The binder in this study covered a largely hydrophobic face of an ankyrin repeat protein from bdelloid rotifers. Short helices supply most of that surface, with aliphatic and aromatic side chains on display, while neighboring loops add a tryptophan and several charged residues. The starting design was a 63-residue minibinder with three helices.

Target sequence: MIFDQHQFAYRLFNIIQSNGDIYEIKKLLLKISQINLNYLKYDGQSLVHLCCLYNRLDLLKLFVEYGNCDLFISNRDGWLPLHIAIYLGYMDIVYYLIQSMKSY

Starting binder: MSREQKRFLREILKDLLAIADEDDDGGDEEELEDAVEKAREELKEFLEENNGEAAEHLLRLKQ

Here is the predicted structure of the unmutated complex.
Amino acid sequence: MIFDQHQFAYRLFNIIQSNGDIYEIKKLLLKISQINLNYLKYDGQSLVHLCCLYNRLDLLKLFVEYGNCDLFISNRDGWLPLHIAIYLGYMDIVYYLIQSMKSY
Amino acid sequence: MSREQKRFLREILKDLLAIADEDDDGGDEEELEDAVEKAREELKEFLEENNGEAAEHLLRLKQ
């Protein structure tokens, strides 16, 4: 069976966009061991960007800490995930991102 | 998007990280909060000057 990265990304996006349960995402991640999550994009947004757009700090932590997601990827508009969180006023996400990014 | 716009977005990050490092060394937590609020206002101005194109892309996914 050939893995369909686009279908996998689409399922992840739908869960994030629909205010879905983090447990569903954890189940999906357990089924795969060799996907670089940084290559998954939806409309030019990385998974981390989407977590900021939909105010999901719980998913953001999961992707950063388990999925090795890169916090320095710019979206189509040149914005980092941090810029999205600042603009939308999600302060718990802002502080988490700042702390995670300054570690490098 | 222009080189100047990209540099502006990256300078916001650099300024915030520098302040956050100072707070860890016994700096004032209020300073970081003020800097984040200033960054938010700068991002709002950035979007207004670009006719809202970046906001359109960001908000399209959220609906």

Every structure and every change in binding described here was computed, and none was measured.

In the starting model, the binder's first helix ran from target W79 and H83 to I98, M101 and K102. The second lay over target I86, Y87 and M91, and the third reached D77, L53 and the loop around D43. Each design added substitutions to the baseline, meaning the best binder so far, and was compared with it.

## L17Y and L47A

The variant with L17Y and L47A was predicted to bind about as tightly as the starting design. On helix 1, binder L17 had rested against target I98, M101 and K102, whereas tyrosine kept M101 and reached L82. On helix 2, shortening L47 left it only grazing target W79 and Y87. The two effects may have been small or may have cancelled. Neither substitution was kept.

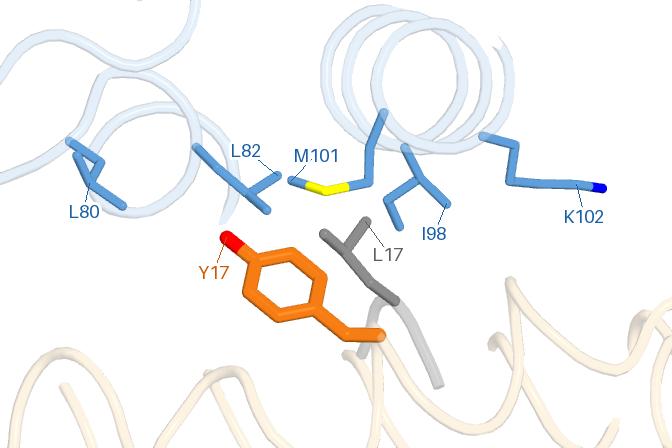
L17Y near target L82, I98, M101 and K102, with the old side chain in gray, the new one in orange and target residues in blue. Throughout, dashed lines are the polar contacts of just the one model drawn; the description keeps to bonds found in a majority of the models.

## V36M and L47A

Together, V36M and L47A raised predicted affinity. Binder V36, on helix 2, had touched target I86, M91 and V94. Methionine gave up I86 and extended to I98, while A47 stayed against target W79. A long, flexible, nonpolar side chain plausibly suits the patch around M91, although neither substitution was tested alone. Both entered the baseline.

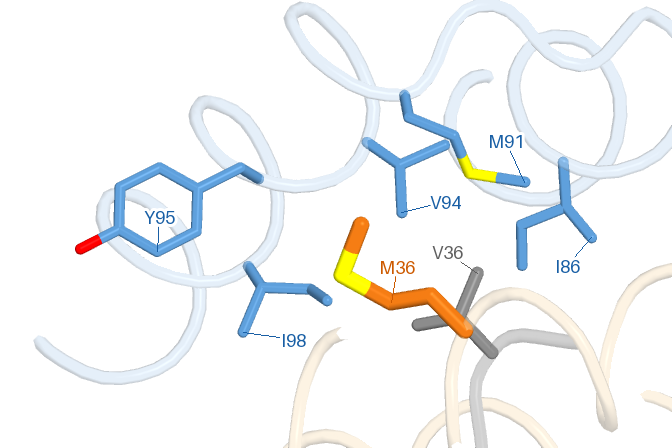
V36M beside target I86, M91, V94 and I98.

## R40Q and L43A

Against this target, R40Q with L43A made for a far worse predicted binder, with no reliable bound arrangement. Both positions are on helix 2. Binder R40 had hydrogen-bonded to the backbone of target I86 and Y87, and L43 had nestled among W79, H83, I86 and Y87. Alanine would fill little of that space, but this pair alone could not assign the blame.

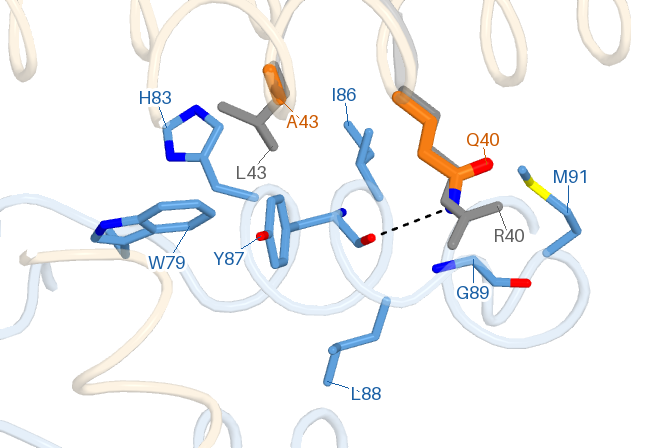
R40Q and L43A with target W79, H83, I86, Y87 and M91.

## I12L and L61G

The combination of I12L and L61G was a downgrade in predicted binding. Binder I12, on helix 1, had leaned on target H83, which leucine only brushed. Near the end of helix 3, L61 had contacted target Y42, D43, Q45 and L53, while glycine retained just the backbone hydrogen bond to Y54. Losing that side chain is an appealing explanation, though I12L may have contributed.

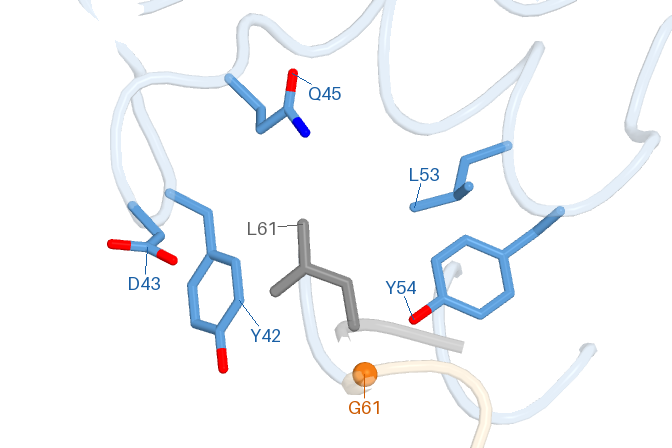
L61G among target Y42, D43, Q45, L53 and Y54.

## A54D

Introducing A54D weakened predicted binding. Binder A54, on helix 3, had sat against target D77 and W79. Aspartate held no stable contact, and nearby binder H57 lost its hydrogen bond to D77. A negative charge is probably unwelcome so close to the target's own carboxylate.

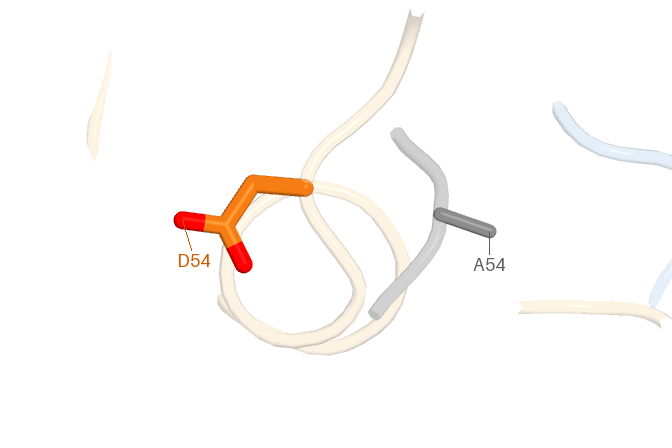
A54D, with the old binder laid onto the new pose and no target residue close enough to draw.

## R40Q

Built from the baseline, the R40Q variant was neither stronger nor weaker in the prediction, and it was not kept. Like arginine, glutamine lay against target I86 and M91 and hydrogen-bonded to the backbone of Y87, though it lost the bond to I86. The positive charge therefore seemed dispensable. This also pointed to L43A as the main problem in the earlier pair.

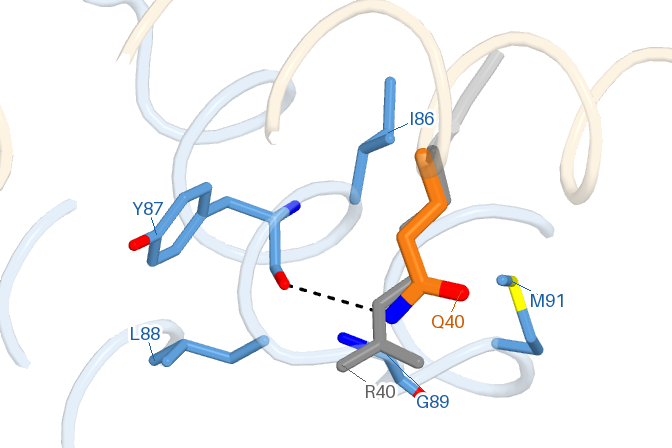
R40Q beside target I86, Y87, G89 and M91.

## K44P and K62I

The variant carrying K44P and K62I was predicted to bind far less tightly than the baseline. Proline at binder position 44 still touched target Y87, as lysine had. At the end of helix 3, K62I traded a hydrogen bond to target Y90 for contact with L88, while staying against L53. Proline lacks the backbone NH that a helix needs and may have strained helix 2, but the lost polar contact could also matter.

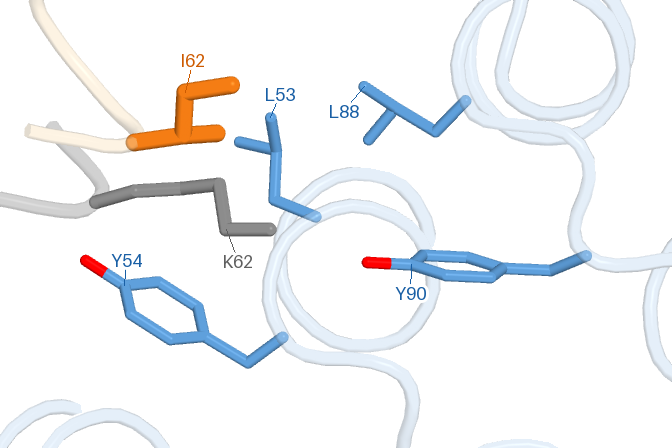
K62I near target L53, Y54, L88 and Y90.

## L9G and L43E

Pairing L9G with L43E sharply lowered predicted affinity and left no dependable model of the complex. Binder L9, on helix 1, and L43 had both pressed against target W79 and H83. Glycine offers no side chain there, and glutamate brings a charge into a snug, largely nonpolar site. Either could have been enough.

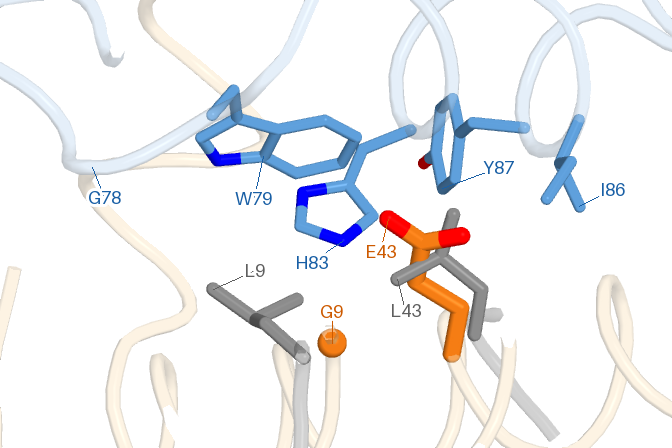
L9G and L43E around target W79, H83, I86 and Y87.

## E4R

E4R made for an essentially unchanged binder in the prediction. This position near the start of helix 1 had no lasting contact with the target as either glutamate or arginine, which probably explains why reversing its charge mattered so little. The baseline kept E4.

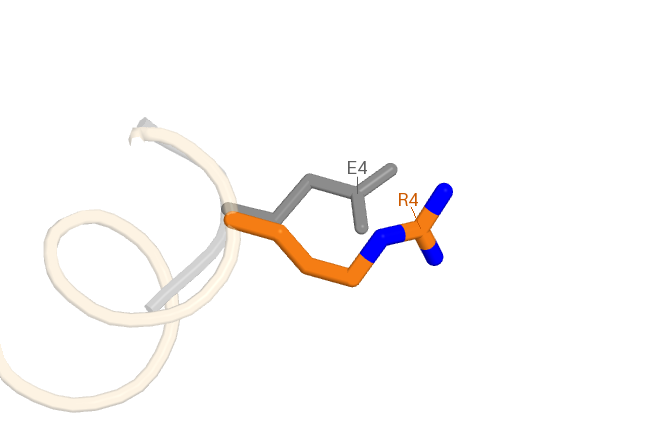
E4R, with no target residue close enough to draw.

## L17Y

On its own, L17Y was a step down in predicted binding. Tyrosine again reached target L82 and M101 at the expense of I98 and K102, and neighboring binder L13 lost its hold on M101. The same substitution had been part of a neutral pair before V36M was present, so its cost may depend on the surrounding side chains. Neither design suggested an advantage for the ring.

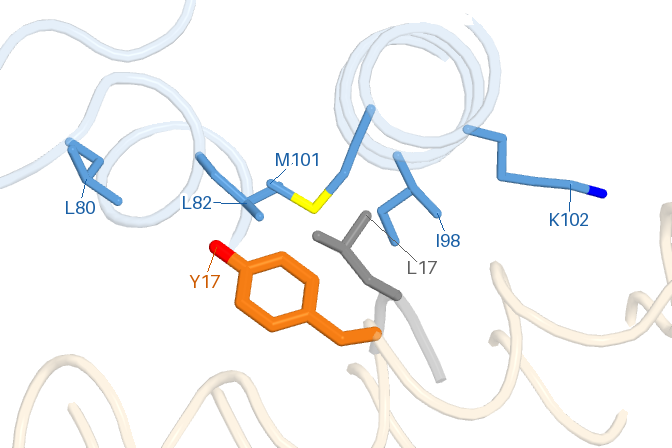
L17Y with target L80, L82, I98, M101 and K102.

## L9V

With L9V introduced, predicted binding weakened drastically, and the binder could no longer be placed with confidence. Binder L9 had contacted target W79 and H83 and made a backbone hydrogen bond to H83. Valine is also hydrophobic, but it is shorter and branches next to the backbone. Along with the design containing L9G, this suggested that the site needs leucine's reach and shape.

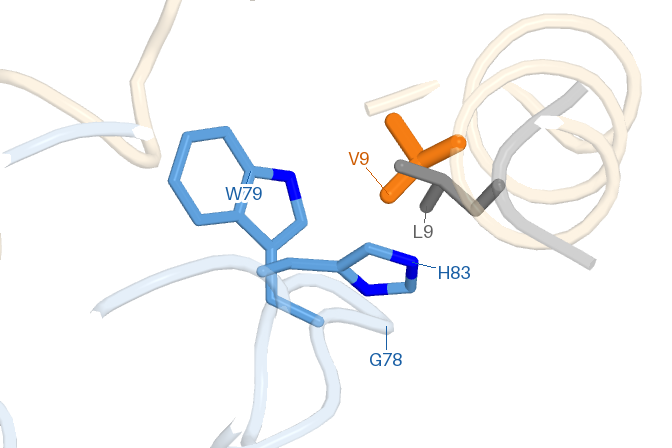
L9V beside target G78, W79 and H83.

## K44I

The K44I variant was predicted to be a stronger binder than the baseline. Lysine and isoleucine at this helix 2 position both lay against target Y87, and no new contact appeared to explain the gain. An uncharged, nonpolar side chain may simply be a better partner for the aromatic ring, provided it leaves the helix intact, as proline may not have. K44I joined V36M and L47A in the baseline.

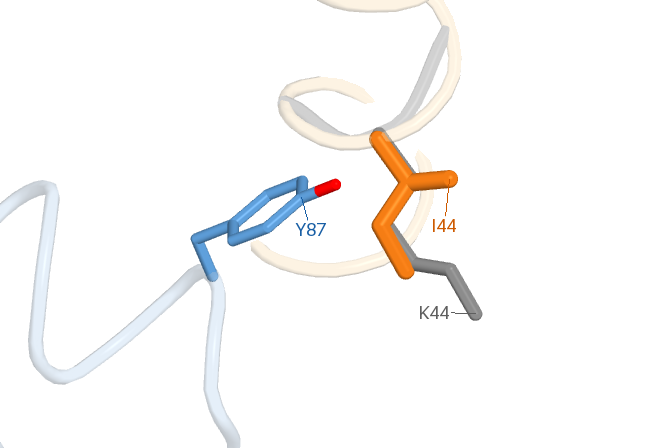
K44I against target Y87.

## L16V

The L16V variant bound far less tightly in the prediction. Binder L16, on helix 1, had rested on target I98, while valine made only glancing contact with I98 and I86. Binder I12, L13 and L17 also lost contacts, with target H83, M101 and K102 respectively. The shorter, branched side chain seems to have changed how the whole helix sat.

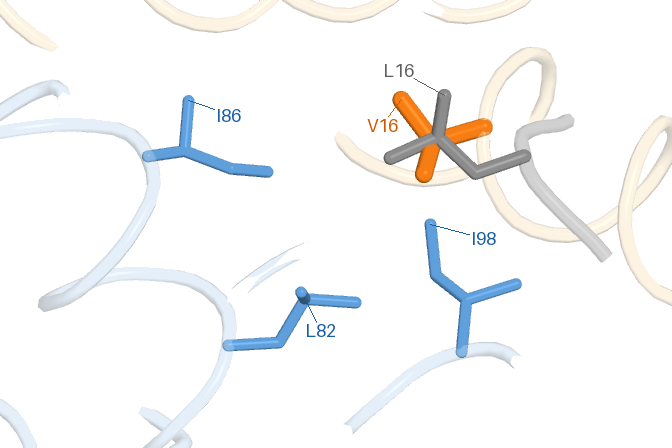
L16V near target L82, I86 and I98.

## A55S

A55S lowered predicted affinity. The methyl group of binder A55, on helix 3, had touched target Y87, and serine formed no steady contact in its place. A hydroxyl group costs energy to strip of water, and here it apparently found no partner to repay that cost.

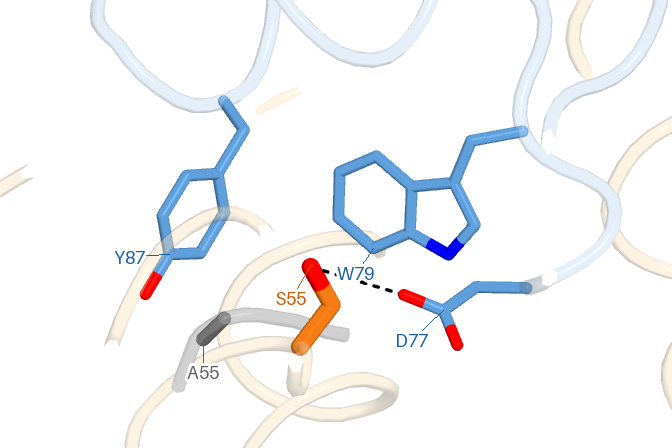
A55S near target D77, W79 and Y87.

## M36I and L43G

M36I together with L43G made for a much worse predicted binder, and its position on the target became uncertain. Isoleucine is shorter than the methionine that had spanned target M91, V94 and I98. Glycine removed the side chain lodged among target W79, H83, I86 and Y87, and it also tends to destabilize helices. Earlier results make L43G the likelier cause, leaving the effect of M36I unknown.

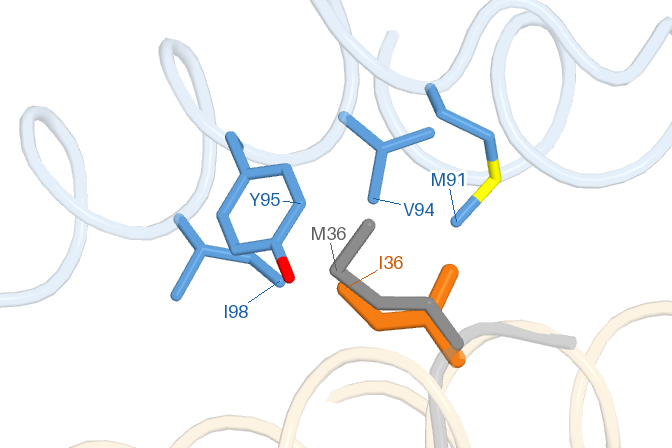
M36I with target M91, V94, Y95 and I98.

## R40Q and L61K

R40Q with L61K amounted to a downgrade in predicted binding. Glutamine again kept its hydrogen bond to the backbone of target Y87. Lysine formed a salt bridge with target D43 but gave up leucine's contacts with Y42, Q45, L53 and Y54. Since R40Q had been neutral on an earlier baseline, L61K is the main suspect. As with glycine here, leucine's close fit was lost, and an ion pair apparently could not replace it.

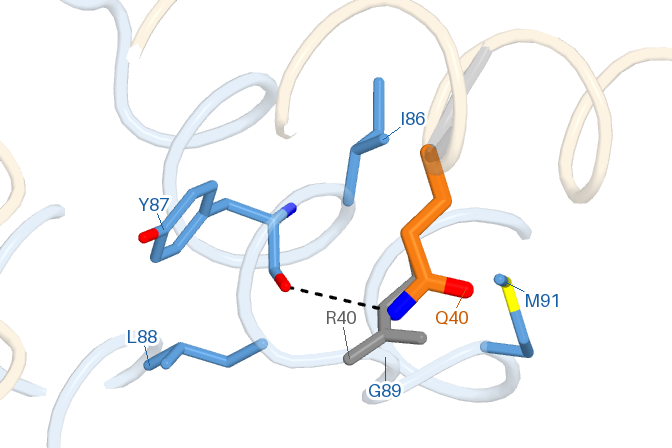
R40Q alongside target I86, Y87, G89 and M91.

## A20M and R40P

When A20M and R40P were introduced, predicted binding fell steeply and no trustworthy complex emerged. Binder A20, on helix 1, had only skimmed target I98, Q99 and K102, and methionine may have been too large there. Proline would remove arginine's hydrogen bonds to the target backbone and could kink helix 2. The two effects could not be separated.

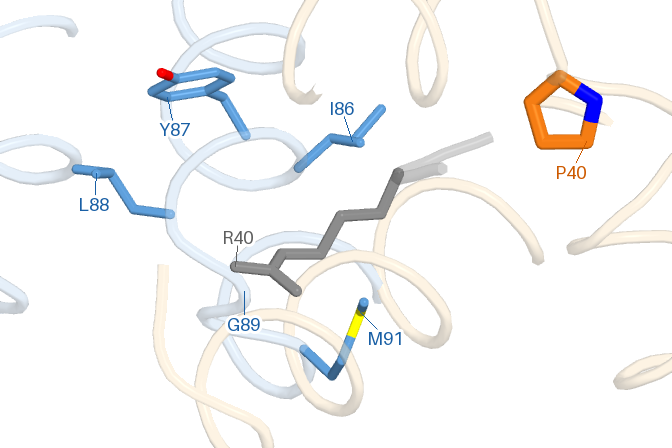
R40P near target I86, Y87, G89 and M91, with the variant laid onto the earlier design's pose.

## A54D with I44 present

Built this time on the baseline containing K44I, the A54D variant was the weaker predicted binder. Aspartate stayed against target D77, placing like charges side by side, and lost alanine's contact with W79. Farther along helix 3, binder L58 came away from target L53. Whether the aspartate ended up close to D77 or away from it, both results fit a repulsion between the two acids.

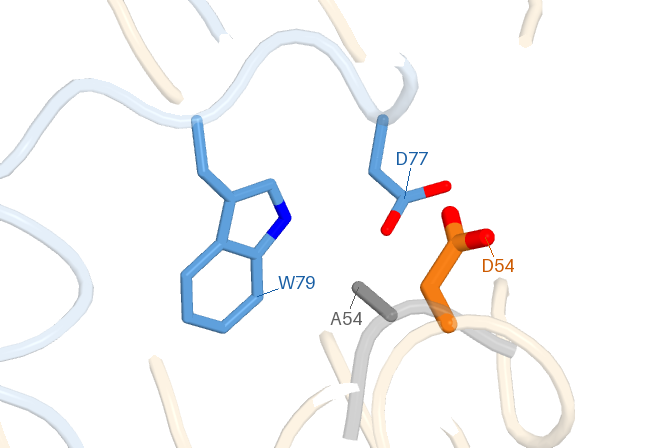
A54D beside target D77 and W79.

## I12F and R40F

The variant with I12F and R40F was predicted to bind far less tightly, with no convincing placement on the target. One phenylalanine replaced the isoleucine against target H83. The other replaced the arginine that bonded to the backbone of target I86 and Y87. Rigid rings may have crowded either site, and phenylalanine's side chain cannot supply the hydrogen bond that glutamine had preserved. Neither substitution was tested alone.

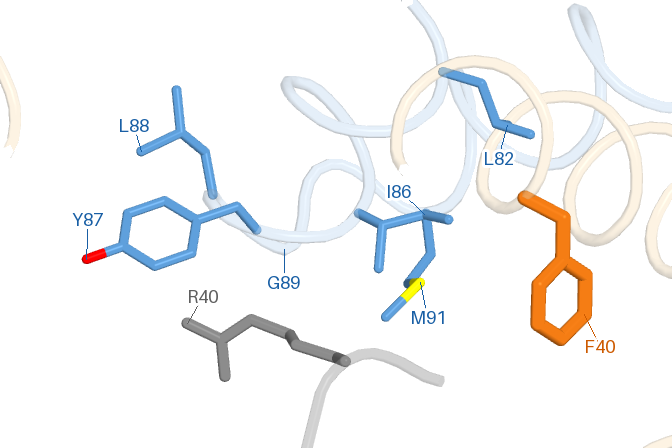
R40F near target I86, Y87, G89 and M91, with the variant laid onto the earlier design's pose.

## What this target wants from a binder

The best design carried V36M, K44I and L47A, all on helix 2. It had a confidently modelled interface and was predicted to bind better than the starting design.

Final binder: MSREQKRFLREILKDLLAIADEDDDGGDEEELEDAMEKAREELIEFAEENNGEAAEHLLRLKQ

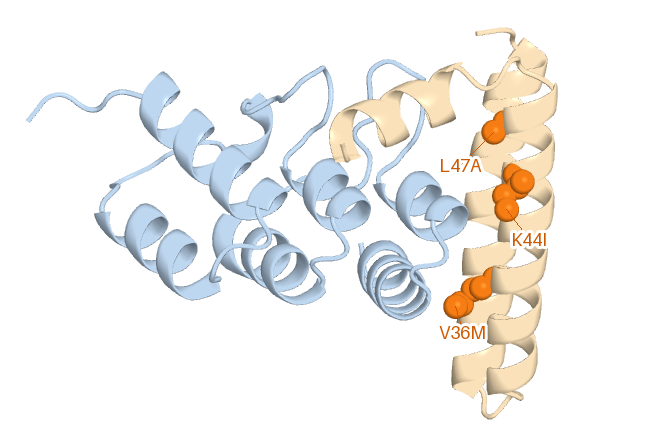
The whole final complex, with the target in pale blue, the binder in pale orange and side chains that differ from the start as orange spheres.

The predictions favor leucine at binder positions 9 and 43, against target W79 and H83, and at position 16, against I98. Even valine was very costly at 9 and 16, and every design that replaced L43 lost its reliable placement. Leucine also looked preferable at 17, by target M101, and at 61, between L53 and the D43 loop, though the evidence for 61 came from paired substitutions.

Along helix 2, the models favor isoleucine at 44 against target Y87, and methionine at 36 over M91, V94 and I98, a gain seen only together with alanine at 47. Position 40 appears to suit a flexible hydrogen-bond donor, arginine or glutamine, that can reach the target backbone at Y87. On helix 3, alanine was preferred at both 54 and 55.

The predictions argue against shortening the interface leucines, placing an acid beside target D77 or putting an unpartnered hydroxyl next to Y87. More tentatively, they also discourage proline in helix 2 and new aromatic rings at binder positions 12, 17 and 40.